Researcher: A tryptophan flanked by charged side chains marks this site on the target, a DUF1488 domain-containing protein.

The target's sequence is MNQSIQFPDREEWDEAEKRVLFPAIVDGLLVECMISADVIIKRYGKAYCPLELFRQHRWDLEEEFETVILSGRDDKFGRYSLPSDCSANK

The starting 91-residue minibinder is SLELYLFVARLVSAHYRILRAMAETRPRSEVKQALRLVVNYVKRQVRRRFNVSEARLKRIAKAVASYLRKNIQPILQEKSNRLRRRARQQQ

Predicted starting complex, target first:
Amino acid sequence: MNQSIQFPDREEWDEAEKRVLFPAIVDGLLVECMISADVIIKRYGKAYCPLELFRQHRWDLEEEFETVILSGRDDKFGRYSLPSDCSANK
Amino acid sequence: SLELYLFVARLVSAHYRILRAMAETRPRSEVKQALRLVVNYVKRQVRRRFNVSEARLKRIAKAVASYLRKNIQPILQEKSNRLRRRARQQQ
Repeated sequence: MNQSIQFPDREEWDEAEKRVLFPAIVDGLLVECMISADVIIKRYGKAYCPLELFRQHRWDLEEEFETVILSGRDDKFGRYSLPSDCSANK
Repeated sequence: SLELYLFVARLVSAHYRILRAMAETRPRSEVKQALRLVVNYVKRQVRRRFNVSEARLKRIAKAVASYLRKNIQPILQEKSNRLRRRARQQQ
């Protein structure tokens, strides 16, 4: 059975942890995805704020997070991050 | 070969019109899923009709996916930008 994964068109900036938070709906259940500004800037450059860089690259980022979600590699709070994201190890 | 190129171009052109129409009204996830189905369909049709290596088939699929995304993604981005501007104006 294929999992249904959807990403609502919203995101927010987490100033305390310097990361973008955005939701996914996985088989009808809401989960949280996180990507640090450090990962965004390293990948896409420094010309814009991290939130705008996230919005510009959202298509590709969502595909990566689909893979992470399907693999089931969430943290202890049920949140998903990219394997290379240092903040995810917390 | 020219025959393979024209075959792929014809299939892609036909499905692009459908995807473009979807991008104007449907959620991003739904359009992205439809795009994946189109790419898989093109792969199957090429495999059925042409004797191409798996490496070449993968390159064709990647090129088709890239072409469709390049043309569809801006439509979705502009729609998202428009909705965010309107939300700000209502405050």

How do they meet?

Modeller: Binder helices 2 and 3 gather around the target's Trp59, while basic binder residues pair with nearby target acids. All structures here, and all verdicts on binding, are computed rather than measured.

Researcher: Does the binder variant with p.Ser29Glu and p.Leu35Val show enhanced affinity over the start?

Modeller: Yes, predicted affinity is greatly enhanced. On helix 2, Glu29 keeps serine's contacts with target Gln6 and the Phe7 backbone, despite nearing target Glu62, and the smaller Val35 still meets target Trp59. Helix 3 gains contacts with target Arg55 and Glu63, so the binder may seat better. Both mutations enter the baseline, the best design so far.

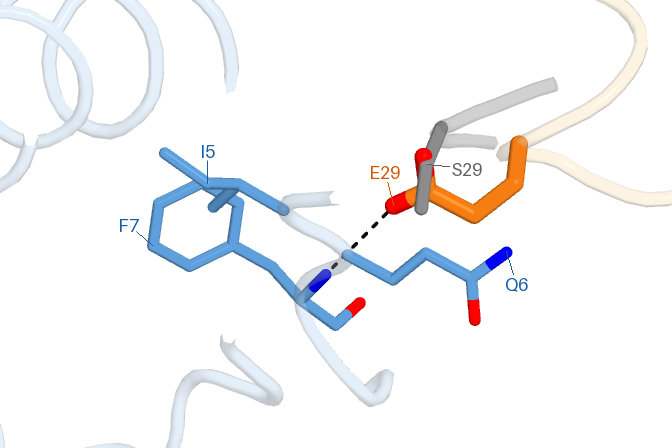
The p.Ser29Glu site beside target Ile5, Gln6 and Phe7, with the old side chain gray, the new orange and target residues blue. Throughout, dashed lines are the polar contacts of just the one model drawn; only those that persist from model to model count as bonds in the text.

Researcher: What is the expected effect of p.Lys32Tyr with p.Gln73Ala?

Modeller: They are expected to diminish binding sharply, and no reliable pose emerges. Both original residues touch target Trp59. Tyrosine cannot replace Lys32's salt bridge to target Glu62, nor can alanine supply Gln73's hydrogen bond to the target's Arg55 backbone; either loss could matter.

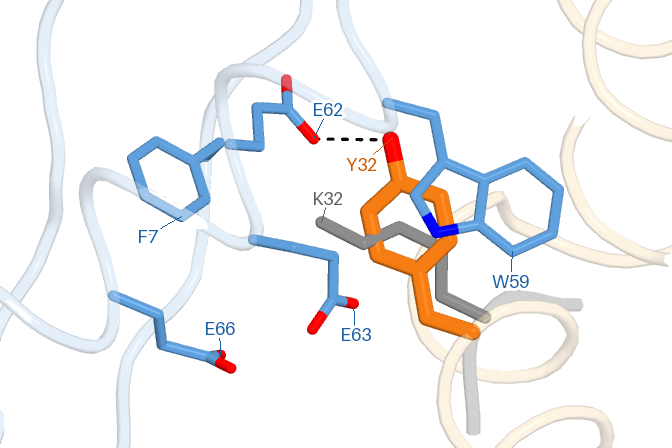
The p.Lys32Tyr site with target Trp59, Glu62 and Glu63.

Researcher: True or false: with p.Gln73Glu and p.Ser80Gln, the binder no longer matches the baseline.

Modeller: True, it is predicted to bind far less well. On helix 3, position 73 switches its hydrogen bond from the backbone of target Arg55 to that of Trp59. Gln80 rests against target Asp9 without serine's hydrogen bond, and binder Arg84 releases that aspartate's backbone. This polar network seems sensitive to side-chain length or charge.

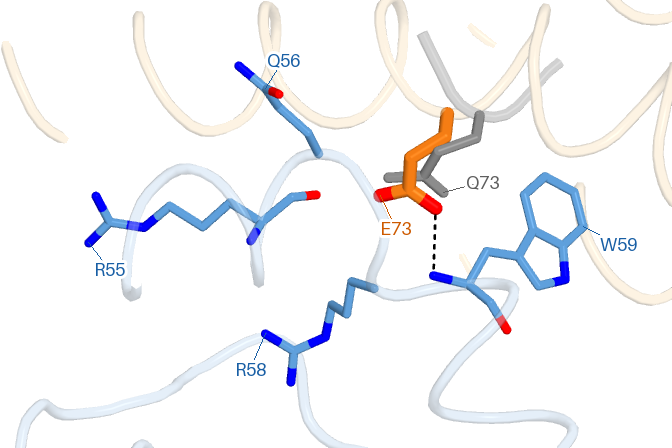
The p.Gln73Glu site with target Arg55, Gln56, Arg58 and Trp59.

Researcher: Do p.Arg28Asp and p.Leu76His impair binding?

Modeller: Yes, modelled binding is severely impaired, and the binder's placement is uncertain. Aspartate puts a negative charge where Arg28 pairs with target Glu62, while histidine makes a hydrophobic contact with target Trp59 more polar. Both are plausible costs.

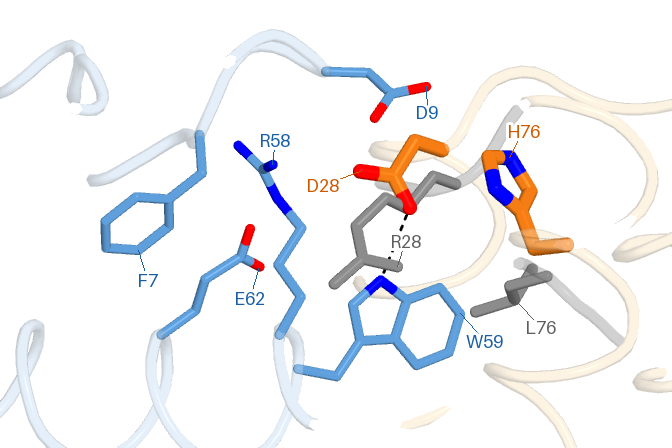
The p.Arg28Asp and p.Leu76His sites with target Arg58, Trp59 and Glu62.

Researcher: If we introduce p.Lys32Asn and p.Val35Ala, should we expect improvement?

Modeller: No, expect a steep decline. Without a trustworthy pose, I can only infer that the shorter side chains cover target Trp59 poorly, or that neutral asparagine leaves target Glu62 short of a partner.

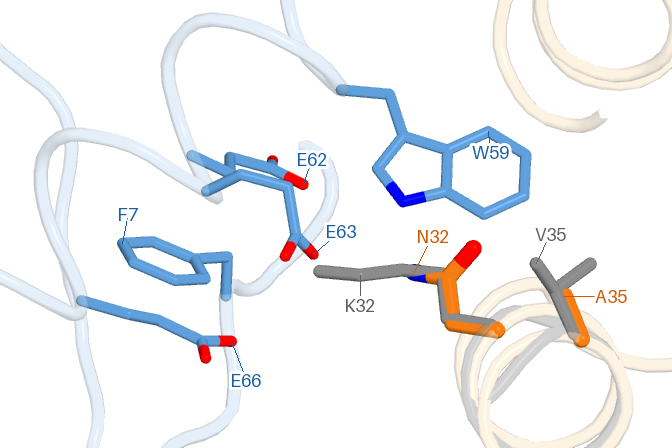
The p.Lys32Asn and p.Val35Ala variant laid onto the baseline's pose, near target Trp59 and Glu62.

Researcher: Does the variant with p.Lys32Gln and p.Ser80Glu bind less well than the baseline?

Modeller: Yes, far less well in the prediction, which settles on no dependable arrangement. Glutamine lacks lysine's charge for target Glu62, and Glu80 may repel target Asp9, serine's hydrogen-bond partner.

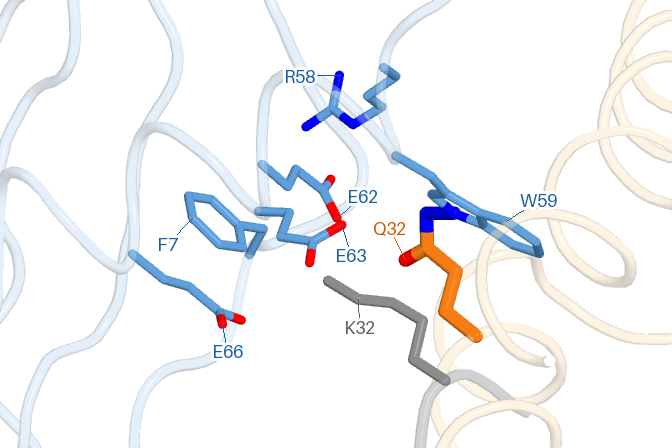
The p.Lys32Gln site with target Trp59, Glu62 and Glu63.

Researcher: Do p.Glu29Arg and p.Gln77Leu enhance affinity over the baseline?

Modeller: Yes, computed affinity is enhanced. Leu77, on helix 3, lies against target Gln56 as well as glutamine's partner Arg55, and binder Ser80 gains a hydrogen bond to that arginine. Arg29 only grazes target Gln6, giving up the bond to target Phe7 but removing a like charge near Glu62. Added packing or reduced repulsion could be responsible. Both mutations carry forward.

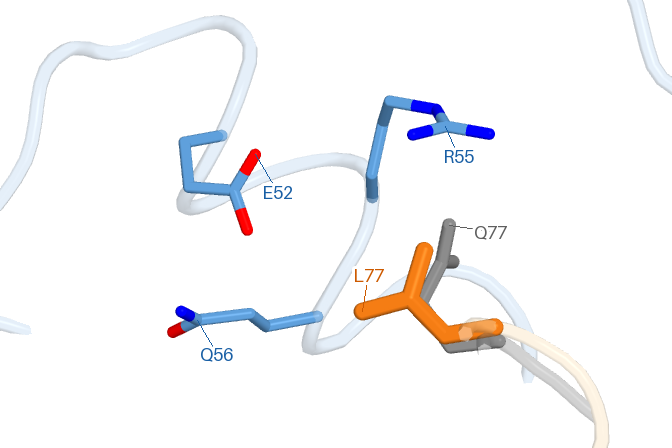
The p.Gln77Leu site with target Glu52, Arg55 and Gln56.

Researcher: Briefly, what should p.Arg28Tyr with p.Asn81Arg do?

Modeller: They are expected to diminish binding greatly, leaving the docking unresolved. Tyrosine cannot form Arg28's salt bridge to target Glu62. Binder Asn81 hydrogen-bonds to target Arg55, which an arginine might instead repel.

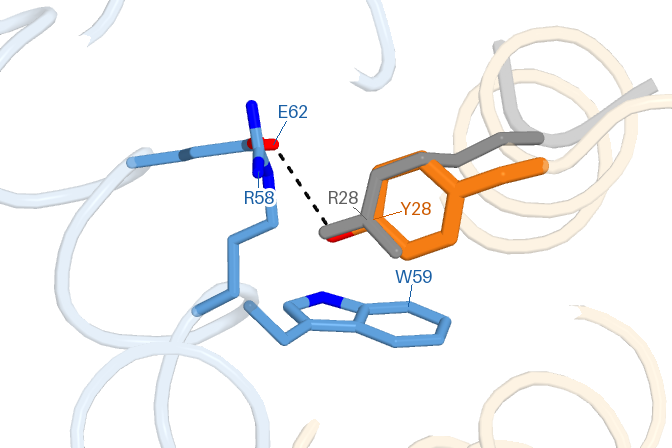
The p.Arg28Tyr site with target Arg58, Trp59 and Glu62.

Researcher: True or false: p.Arg28His with p.Ile72Phe falls short of the baseline.

Modeller: True, it is predicted to bind less well. His28 merely brushes target Asp9, losing arginine's contacts with target Arg58 and Glu62. Phe72, although larger than isoleucine, hardly reaches target Trp59, suggesting that shape matters more than bulk there.

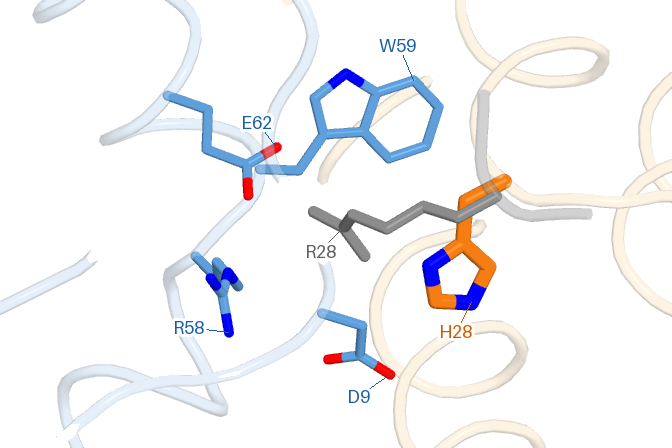
The p.Arg28His site with target Asp9, Arg58 and Glu62.

Researcher: Do p.Leu76Tyr and p.Leu77Glu impair binding?

Modeller: Yes, predicted binding is badly impaired, with no credible pose. Tyrosine may be too bulky for leucine's place against target Trp59, and glutamate may be a poor substitute for hydrophobic packing along target Arg55 and Gln56.

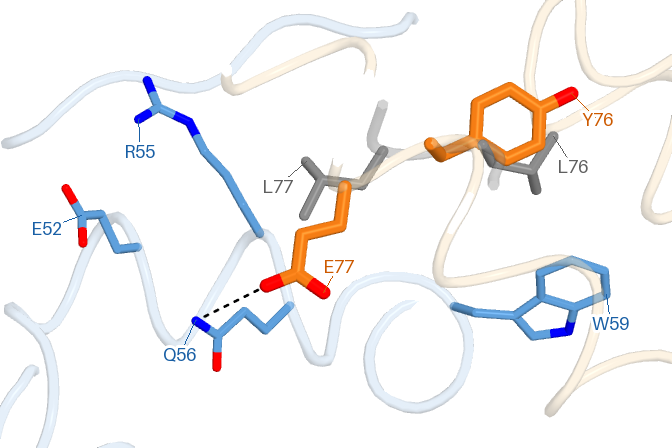
The p.Leu76Tyr and p.Leu77Glu sites with target Glu52, Arg55, Gln56 and Trp59.

Researcher: Should we expect improvement from p.Lys32Arg and p.Leu77Arg?

Modeller: No, expect a large decline, with the geometry left uncertain. Arg32 keeps the charge, but its broader tip may fit poorly beside target Trp59. Alternatively, Arg77 may repel target Arg55. This trial cannot separate them.

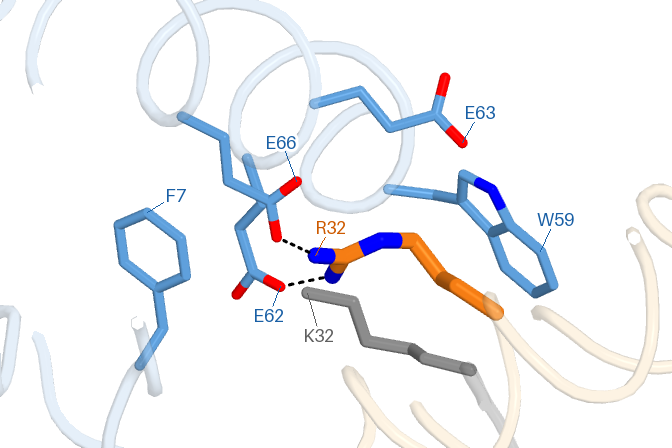
The p.Lys32Arg site with target Trp59, Glu62 and Glu63.

Researcher: Does the variant with p.Val35Ala and p.Arg84His bind less well?

Modeller: Yes, much less well, as modelled. Ala35 still touches target Trp59. On helix 3, His84 hydrogen-bonds to target Arg55 but loses arginine's salt bridges to target Asp9 and Glu11. That is the likelier cost, even though binder Arg28 now pairs with Asp9.

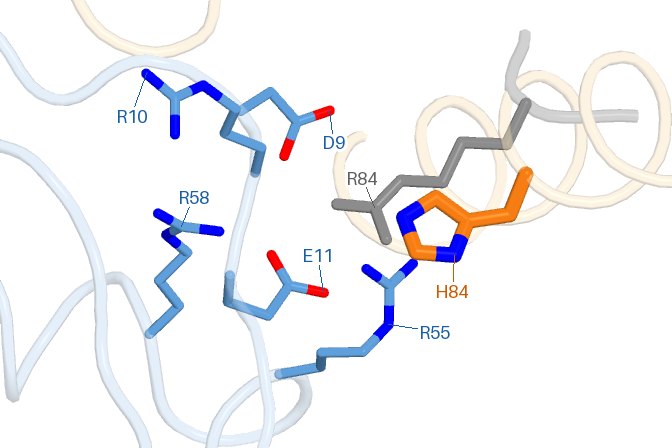
The p.Arg84His site with target Asp9, Glu11 and Arg55.

Researcher: Does p.Lys32Tyr with p.Arg36His show enhanced affinity?

Modeller: No, predicted affinity is greatly diminished, and the binder cannot be placed reliably. Helix 2 gives up charges that pair with target Glu62, Glu63 and Glu66, and largely neutral rings probably suit that acidic patch poorly.

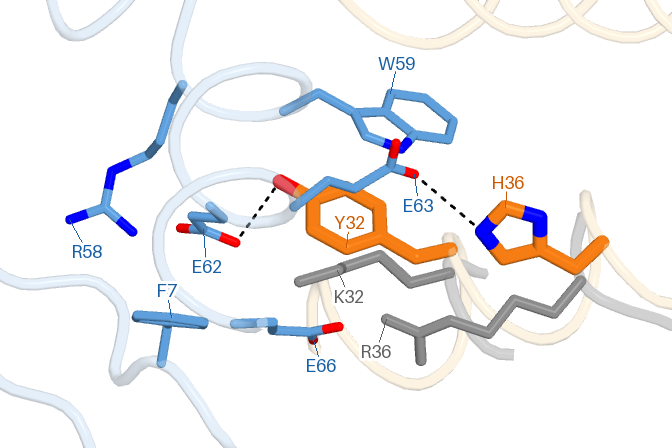
The p.Lys32Tyr and p.Arg36His sites with target Trp59, Glu62, Glu63 and Glu66.

Researcher: What is the expected effect of p.Arg29Glu with p.Arg36Lys?

Modeller: They are expected to enhance binding. Glu29 regains its packing against target Gln6 and its bond to the Phe7 backbone, while Lys36 keeps the salt bridge to target Glu66 but not Glu63. Position 29 has now changed in both directions within improved pairs, so the partner mutations may matter more, though the contacts show no advantage for lysine. Both mutations join the baseline.

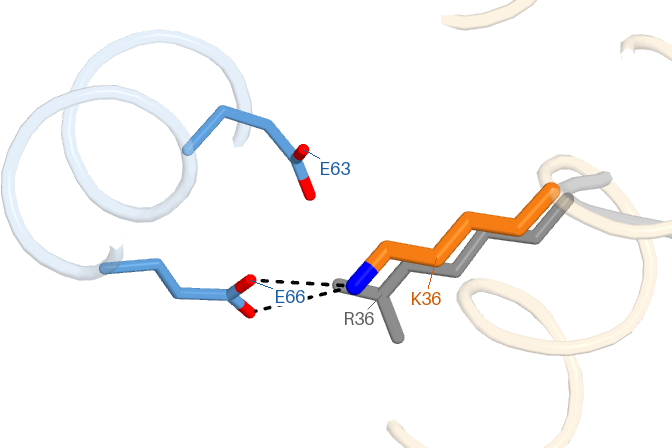
The p.Arg36Lys site with target Glu63 and Glu66.

Researcher: True or false: with p.Glu29Asp and p.Arg69Gln, binding falls below the baseline.

Modeller: True, it is predicted to fall far below. Asp29 keeps the bond to target Phe7 but loses the packing against Gln6. On helix 3, Gln69 still meets target Trp59, but leaves target Glu63 and offers Asp60 a hydrogen bond in place of a salt bridge. Binder Ser80, Asn81 and Arg84 also lose hydrogen bonds, suggesting that the helix shifts.

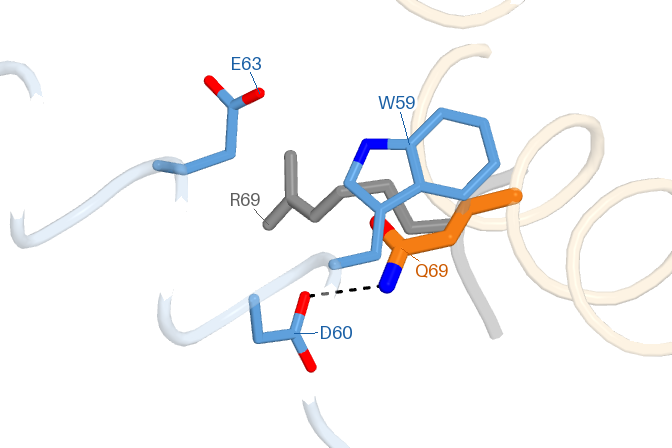
The p.Arg69Gln site with target Trp59, Asp60 and Glu63.

Researcher: Do p.Lys36Leu and p.Ser80Lys impair binding?

Modeller: Yes, computed binding is heavily impaired. Leu36 loses target Glu66 and finds no lasting partner. Lys80 gains salt bridges to target Asp9 and Glu11 but approaches the target's positive Arg55 and Arg58, while binder Asn81 and Arg84 lose hydrogen bonds. The new bridges apparently cannot cover those costs.

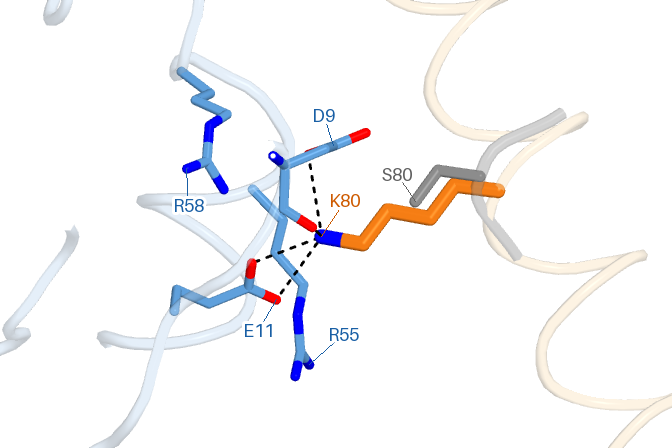
The p.Ser80Lys site with target Asp9, Glu11, Arg55 and Arg58.

Researcher: Which design ranks highest overall?

Modeller: The one carrying p.Ser29Glu, p.Leu35Val, p.Arg36Lys and p.Gln77Leu. It is predicted to bind far better than the start, with a confidently modelled interface.

Its sequence is SLELYLFVARLVSAHYRILRAMAETRPREEVKQAVKLVVNYVKRQVRRRFNVSEARLKRIAKAVASYLRKNIQPILLEKSNRLRRRARQQQ

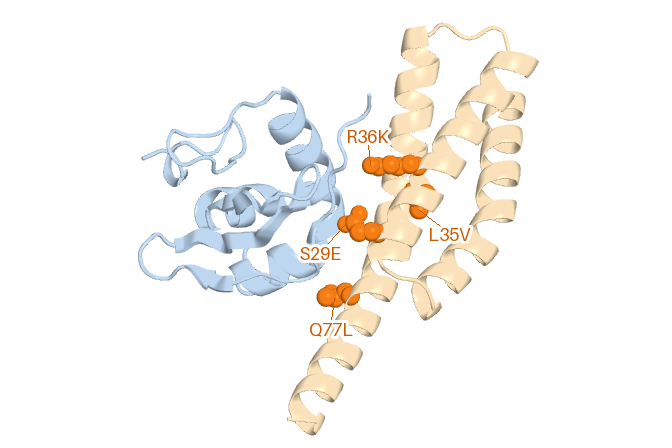
The final complex, with the target pale blue, the binder pale orange and side chains differing from the start as orange spheres.

Researcher: What does this target want from a binder?

Modeller: Every trial pairs mutations, so individual preferences are inferences. The predictions favor aliphatic binder residues Val35, Ile72 and Leu76 around target Trp59, with neutral Gln73 alongside and Leu77 against target Arg55 and Gln56. They also favor positive partners for the target's acids: binder Arg28 and Lys32 for Glu62, Lys36 for Glu66, Arg69 for Asp60, and Arg84 for Asp9 and Glu11. Small, neutral Ser80 and Asn81 on the binder suit the mixed charges around target Arg55, while binder position 29 accepts either charge.

The variants argue against removing those positive partners, placing rings at binder positions 32, 72 or 76, or adding charge at 73, 77, 80 or 81.